# Interface mutations in a minibinder against an AbiEii/AbiGii family nucleotidyl transferase

A cysteine sits in a largely helical patch of the target, among hydrophobic side chains bordered by charged ones. The target is a nucleotidyl transferase of the AbiEii/AbiGii toxin family from Actinomycetaceae, and the binder is a 65-residue helical miniprotein.

Target sequence: MENLEFQRKLTRLILSKIEKYGFVLCGSGALREHGVITRPTEDIDLFTVQKHADTFPLAYQKVVETCIEYGFKVATTHASGQYANLVISDGDNVLSIDMGVDWRGFPPATLNIGPVLAEEDAAGSKVAALYSRAESRDYLDVDSLRRSGRYTDDQLITLAKESDLGFDMGFFIQRLEACAYVDFDEVAQYGISEEEFPLSRNATPSGIQP

Starting binder sequence: MRKLSKEEREEREEYREIFRKIMIDLIKGFIPMLVNRYKNSGDEEKKKKLLKGIESLVAELEKLQ

The predicted pose of the binder on its target:
């Protein structure tokens, strides 16, 4: 659990340098900072919006420079004009950073760690990720969103549709069906327990008949 | 050829069961929302697709349980 403090410290540092380019913390990290999920997160997702896209290369360069100045090894695994993936290492810790340009429907929040994607946008993006890629972590995060009680299922679908204009309810249903085929080994690495995801005794057979 | 201890194999089986229960709960949670959309839709083509999807999810739920 050390690695979370290291990740948050690095995220805080980086955000302080690139906030002026419109970047905020997104993805599972944003949901974590809002208190929605507690599972370990491996990646740091940093996204800005289209109106700042022309300065994306400057922000990318600043991240690389900052990490090198603080003694990290930096390897860029992918880069374009509006997206980059970086692997950051200090010898013992390895973290992945995604940088990109994405849409927002709500103003970012200012949290202790710095600027963070609005919870509504992070929620919508996660439901859309379930739709588009259906990875084990996406099912877990959507379950956490539902258990949070902060959103109805209709609200989650609405937020996902705003995040992904190609959203299709039929494909979303297919993704729910596909949960039986999700790779279990990926789930095990997240350290899930019934205490983190209490299975509902409230869903016990009520005996109610149609 | 990784060598898994007895403890490691038992731990992985426990996680598999926990994950299955989470997925059952997720499907059970979304079915009422889908039923509500079915009831409130005025579009017969959408209603047919929703009903078929709900039926498919119930069938998958039975396999998981």

All structures and binding effects are computed rather than measured, and may be mistaken. Each variant is made from, and compared with, the best design so far.

## The contact faces of helices 1 and 2

With F19E in place, predicted binding falls. Phe19, on binder helix 1, rests against target Leu140, Val182, Phe184 and Val187. The variant cannot be placed reliably, but burying a carboxylate among these nonpolar groups is probably costly.

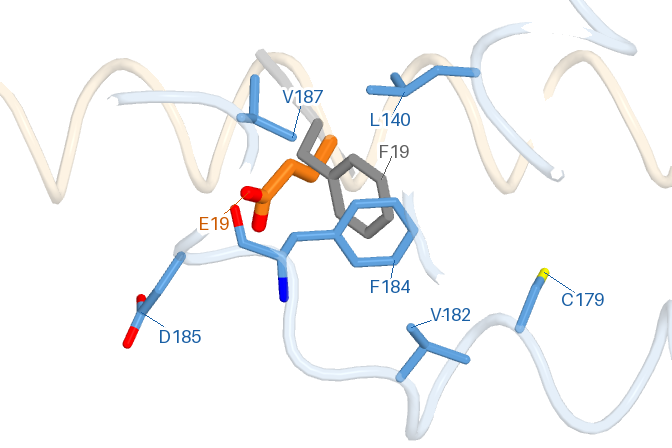
F19E near target Leu140, Val182, Phe184 and Val187, with the old side chain in gray, the new one in orange and target residues in blue. Each close-up shows one of several predicted models, with close polar atoms joined by dashes; a bond that most other predictions lack is treated as absent in the text.

Variant S56T is modelled as a compromised binder. Ser56, on binder helix 2, hydrogen-bonds to target Glu177. Threonine keeps the hydroxyl, but its branching may disturb that bond or the helix; no dependable model of the complex is available to decide.

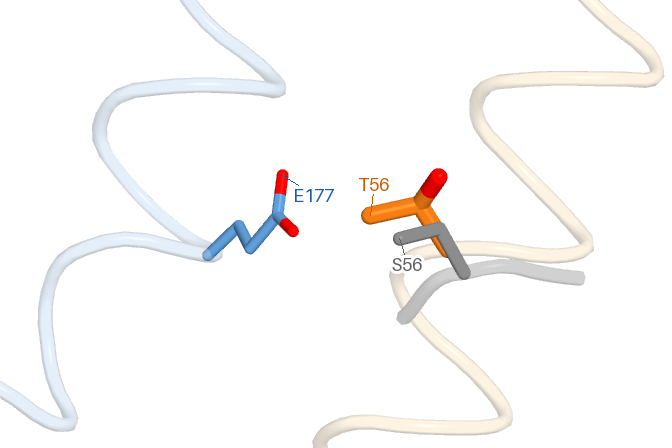
S56T beside target Glu177.

With L26F/I27H/M33L, the computed complex seems more loosely bound. On helix 1 of the starting binder, Leu26 meets target Tyr139, Val142, Asp143 and Leu176, Ile27 meets target Cys179, and Met33 meets target Asp153, Asp154 and Ile157. The new arrangement is uncertain, and the loss cannot be assigned to one mutation.

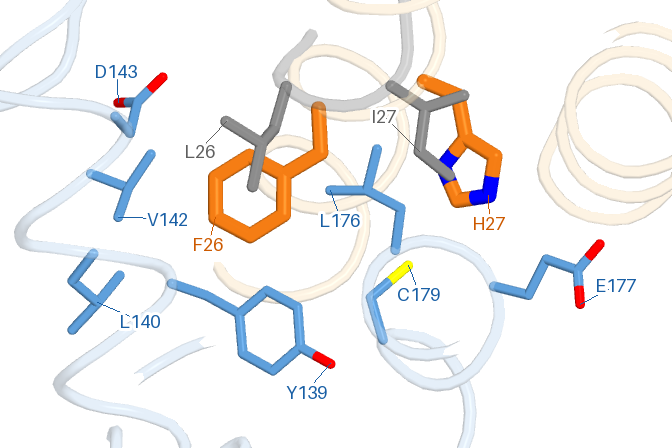
L26F and I27H laid onto the earlier pose, near target Tyr139, Val142, Leu176 and Cys179.

Next to the starting design, the G53I/S56Y/E60R variant is predicted to bind the target worse. All three positions on binder helix 2 face target Glu177: Gly53 grazes it, Ser56 hydrogen-bonds to it and Glu60 lies against it. Larger side chains may crowd this close approach, although their contacts are unresolved.

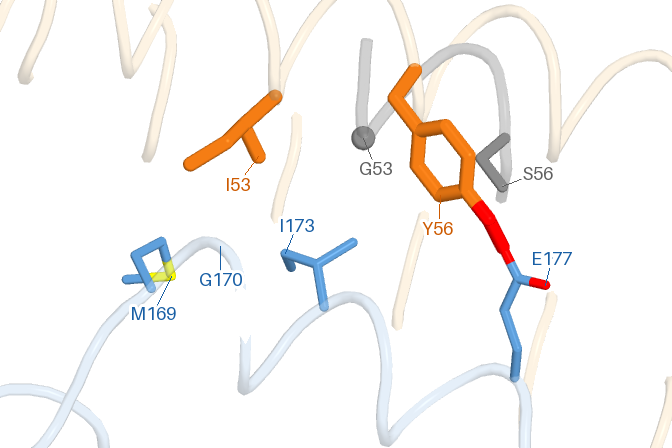
G53I and S56Y near target Met169, Ile173 and Glu177.

All told, the L26F/I27H/E60G variant is expected to bind more strongly, and it becomes the best design so far. The binder shifts, and its Phe26 keeps contact with target Val142, Asp143 and Leu176 while exchanging Tyr139 for Arg146. Binder His27 leaves target Cys179 and only brushes Leu176, and binder Gly60 loses contact with target Glu177.

The ring may fill the site better, and removing binder Glu60 may relieve repulsion from target Glu177. Because L26F/I27H fares worse alongside M33L, keeping binder Met33, introducing Gly60, or both appear to matter.

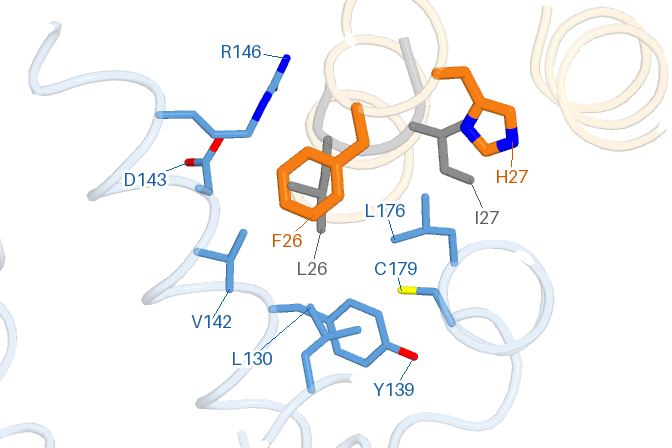
L26F and I27H among target Val142, Asp143, Arg146, Leu176 and Cys179.

## Helix 1 and the patch around target Cys179

With Y15F/D25E/F26R in place, predicted binding falls sharply. Beforehand, binder Tyr15 touches target Val187, Ala188 and Ile192, while binder Asp25 forms a salt bridge with target Arg146. The variant has no reliable placement. Arginine at binder position 26 would plausibly bring charge against target Val142 and Leu176, near the like-charged Arg146, though the other mutations may contribute.

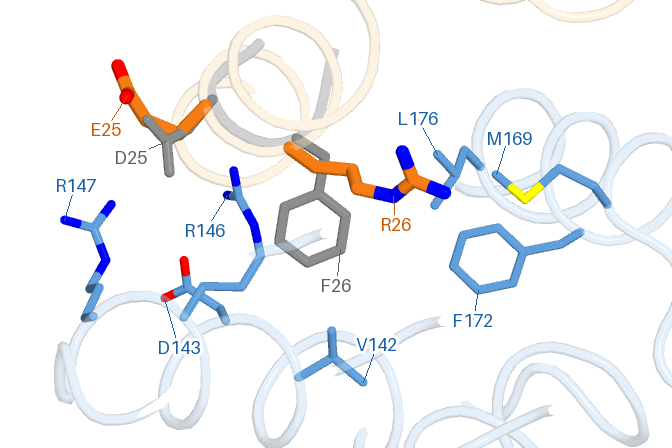
F26R and D25E laid onto the earlier pose, near target Val142, Asp143, Arg146 and Leu176.

Variant M23A behaves as a greatly improved binder in the predictions and is carried forward. Binder Met23 contacts target Tyr139, Leu176 and Cys179, whereas alanine sits against Cys179 and Ala180. The binder resettles, bringing its Ile22 onto target Cys179 and its Leu57 onto target Leu176. A small, helix-favoring side chain probably lets helix 1 seat more closely.

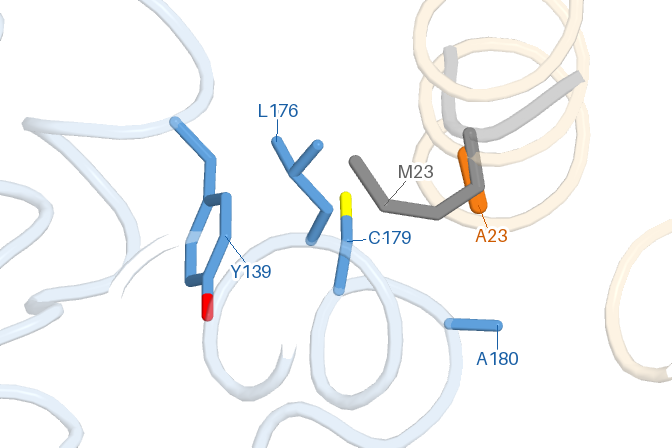
M23A near target Tyr139, Leu176, Cys179 and Ala180.

With R16K/D25S/R37W/A59R, the modelled complex seems more tightly bound, and all four mutations are kept. Binder Arg37 forms a salt bridge with target Asp154 but lies near the positive Lys161. Tryptophan instead hydrogen-bonds to target Asp154, retains Ile157 and reaches Met169. Binder Ser25 hydrogen-bonds to target Arg146 and removes a negative charge beside target Asp143.

In the shifted complex, binder Lys16 lacks the former contact with target Phe184, and position 59 still has no steady partner. Reduced repulsion and added packing could explain the gain, but no mutation is tested alone.

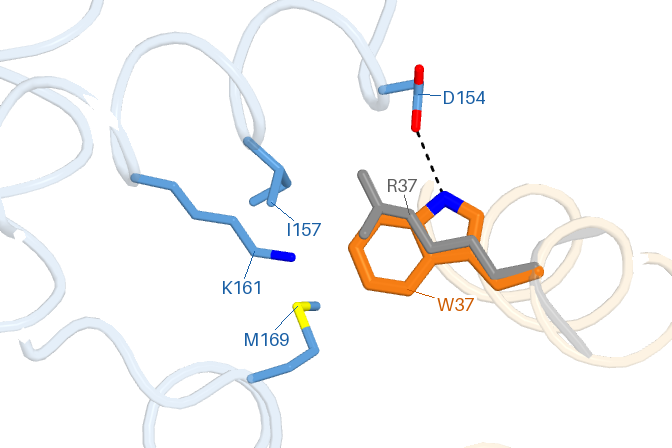
R37W near target Asp154, Ile157, Lys161 and Met169, with the old binder laid onto the new pose.

Next to the best design so far, the F19W variant is predicted to bind far worse. Binder Phe19 by now lies among target Ser136, Tyr139, Leu140, Cys179 and Val182. Tryptophan keeps these neighbors and adds Phe197, while the binder moves. The contacts alone do not explain the loss; the larger ring may force a poorer fit.

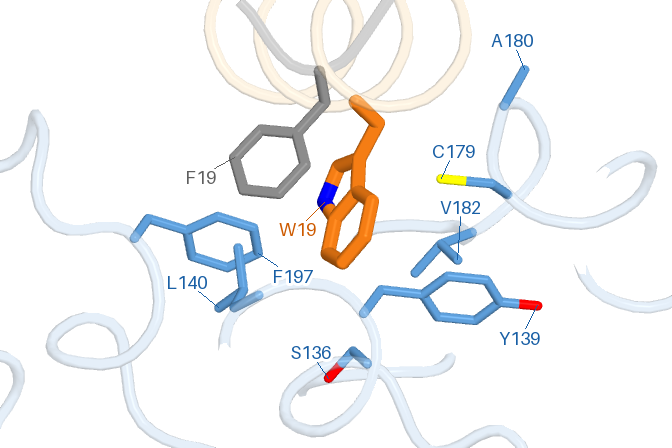
F19W among target Ser136, Tyr139, Leu140, Cys179, Val182 and Phe197.

All told, the I22T variant is computed to bind much more weakly. Binder Ile22 spans target Asp143 and Cys179, whereas threonine reaches only Asp143. Binder Phe26 also loses target Cys179, suggesting that the smaller, polar side chain loosens the surrounding packing.

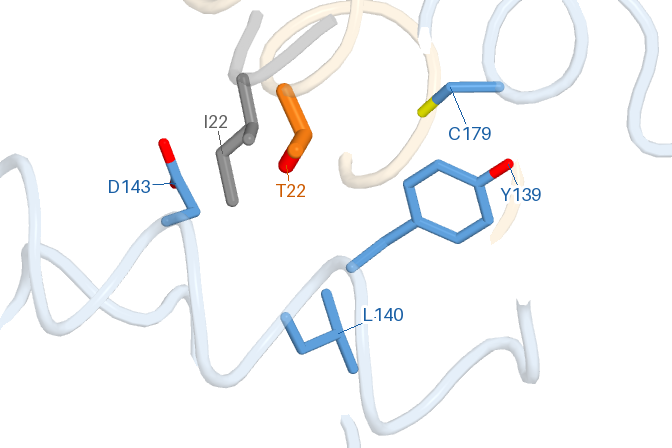
I22T near target Tyr139, Leu140, Asp143 and Cys179.

## The chain ends and the central contacts

With K63H in place, predicted binding stays about level, and the mutation is not retained. Neither side chain makes a lasting target contact from this position near the end of binder helix 2.

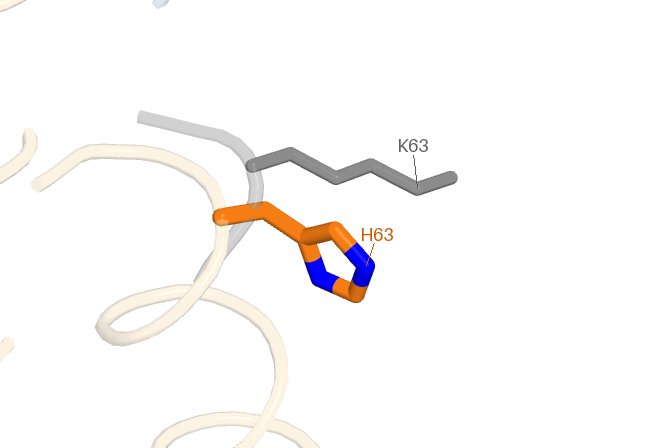
K63H, with no target residue close enough to be drawn.

Variant M1L/E8N/I18N/L57S is modelled as a severely compromised binder. Before mutation, the backbone of binder Met1 hydrogen-bonds to that of target Glu196. Binder Glu8 has no steady partner, Ile18 skims target Leu140, and Leu57 rests on target Ile173 and Glu177. Losing the leucine's packing is a plausible cause, but the mutations come together and the new geometry is uncertain.

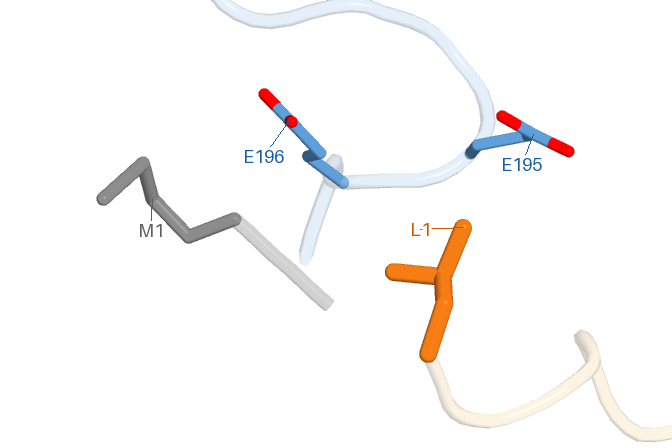
M1L laid onto the earlier pose, beside target Glu195 and Glu196.

With R2K/E8L/R20I, the predicted complex seems more loosely bound. Binder Lys2 loses the arginine's marginal contact with target Glu196, binder Leu8 gains contact with target Phe184, and binder position 20 still only grazes target Ala180. The binder shifts, but these contacts offer no clear reason for the decline.

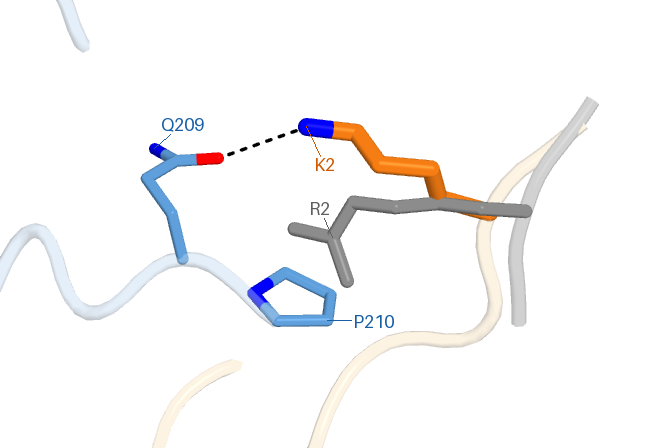
R2K near target Gln209 and Pro210, with the old binder laid onto the new pose.

Next to the best design so far, the E11T variant is expected to bind about equally well and is not adopted. Neither residue engages the target steadily from this early position on binder helix 1.

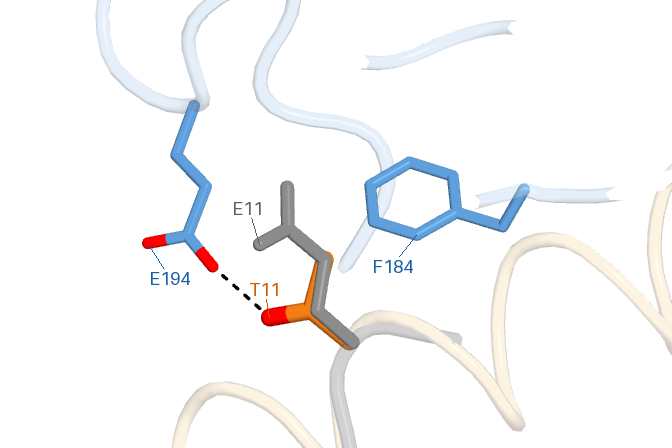
E11T with target Phe184 and Glu194, the old binder laid onto the new pose.

All told, the E11Y/F26W/L57W variant is predicted to bind far more weakly. Binder Glu11 has no steady contact, but binder Phe26 is surrounded by target Tyr139, Val142, Asp143, Arg146, Leu176 and Cys179, and binder Leu57 adjoins target Ile173 and Glu177. Tryptophan may be too large at either packed position, although no trustworthy arrangement emerges to confirm this.

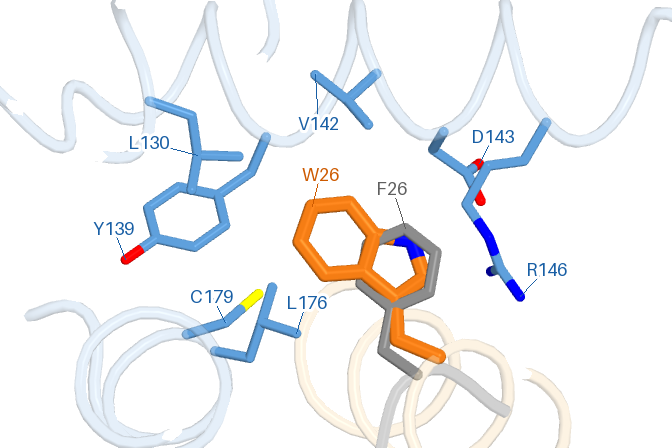
F26W among target Tyr139, Val142, Arg146, Leu176 and Cys179.

With M1Q/L4A/A23E/F26Y in place, computed binding falls steeply. Binder Met1 holds target Glu196 through its backbone, and binder Leu4 has no steady partner, so the helix 1 mutations are the likelier causes. Glutamate would add bulk and charge where binder Ala23 meets target Cys179 and Ala180, and tyrosine would add a hydroxyl to the closely surrounded Phe26 ring. Both are inferences, as the variant cannot be positioned with confidence.

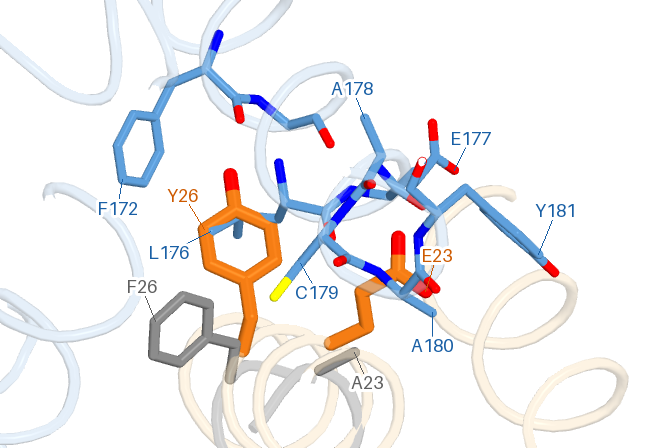
F26Y and A23E laid onto the earlier pose, near target Phe172, Leu176, Cys179 and Ala180.

## The whole interface

The best design overall carries R16K/M23A/D25S/L26F/I27H/R37W/A59R/E60G. It is predicted to bind far better than the starting design, and its interface is modelled with confidence.

Final binder sequence: MRKLSKEEREEREEYKEIFRKIAISFHKGFIPMLVNWYKNSGDEEKKKKLLKGIESLVRGLEKLQ

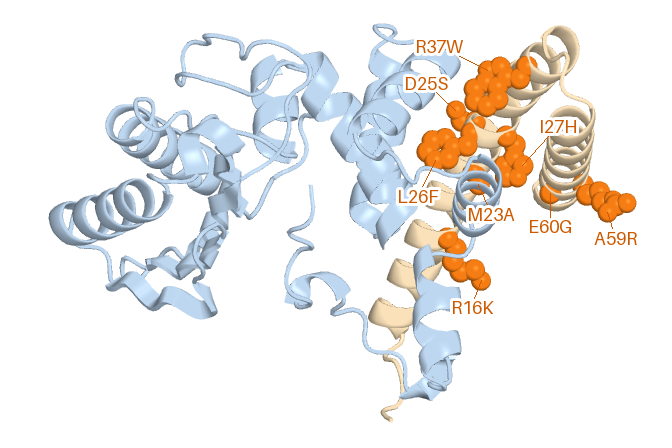
The final complex, with the target in pale blue, the binder in pale orange and side chains that differ from the start as orange spheres.

The predictions favor a closely fitted nonpolar face on binder helix 1 around target Cys179: phenylalanine at 19 and 26, isoleucine at 22 and a small alanine at 23. Binder Phe30, Met33, Leu34 and Trp37 extend this face across target Ile157, Met169, Phe172 and Ile173, supported by Leu57 on binder helix 2. At the charged border, neutral binder residues supply hydrogen bonds: Ser25 to target Arg146, Trp37 to target Asp154 and Ser56 to target Glu177.

Single mutations argue against charge or extra bulk at binder position 19, a smaller polar residue at 22, a long side chain at 23 and threonine at 56. Less directly, the combined variants argue against charged or larger residues at 26, replacement of Leu57, and acidic groups facing target Asp143 or Glu177.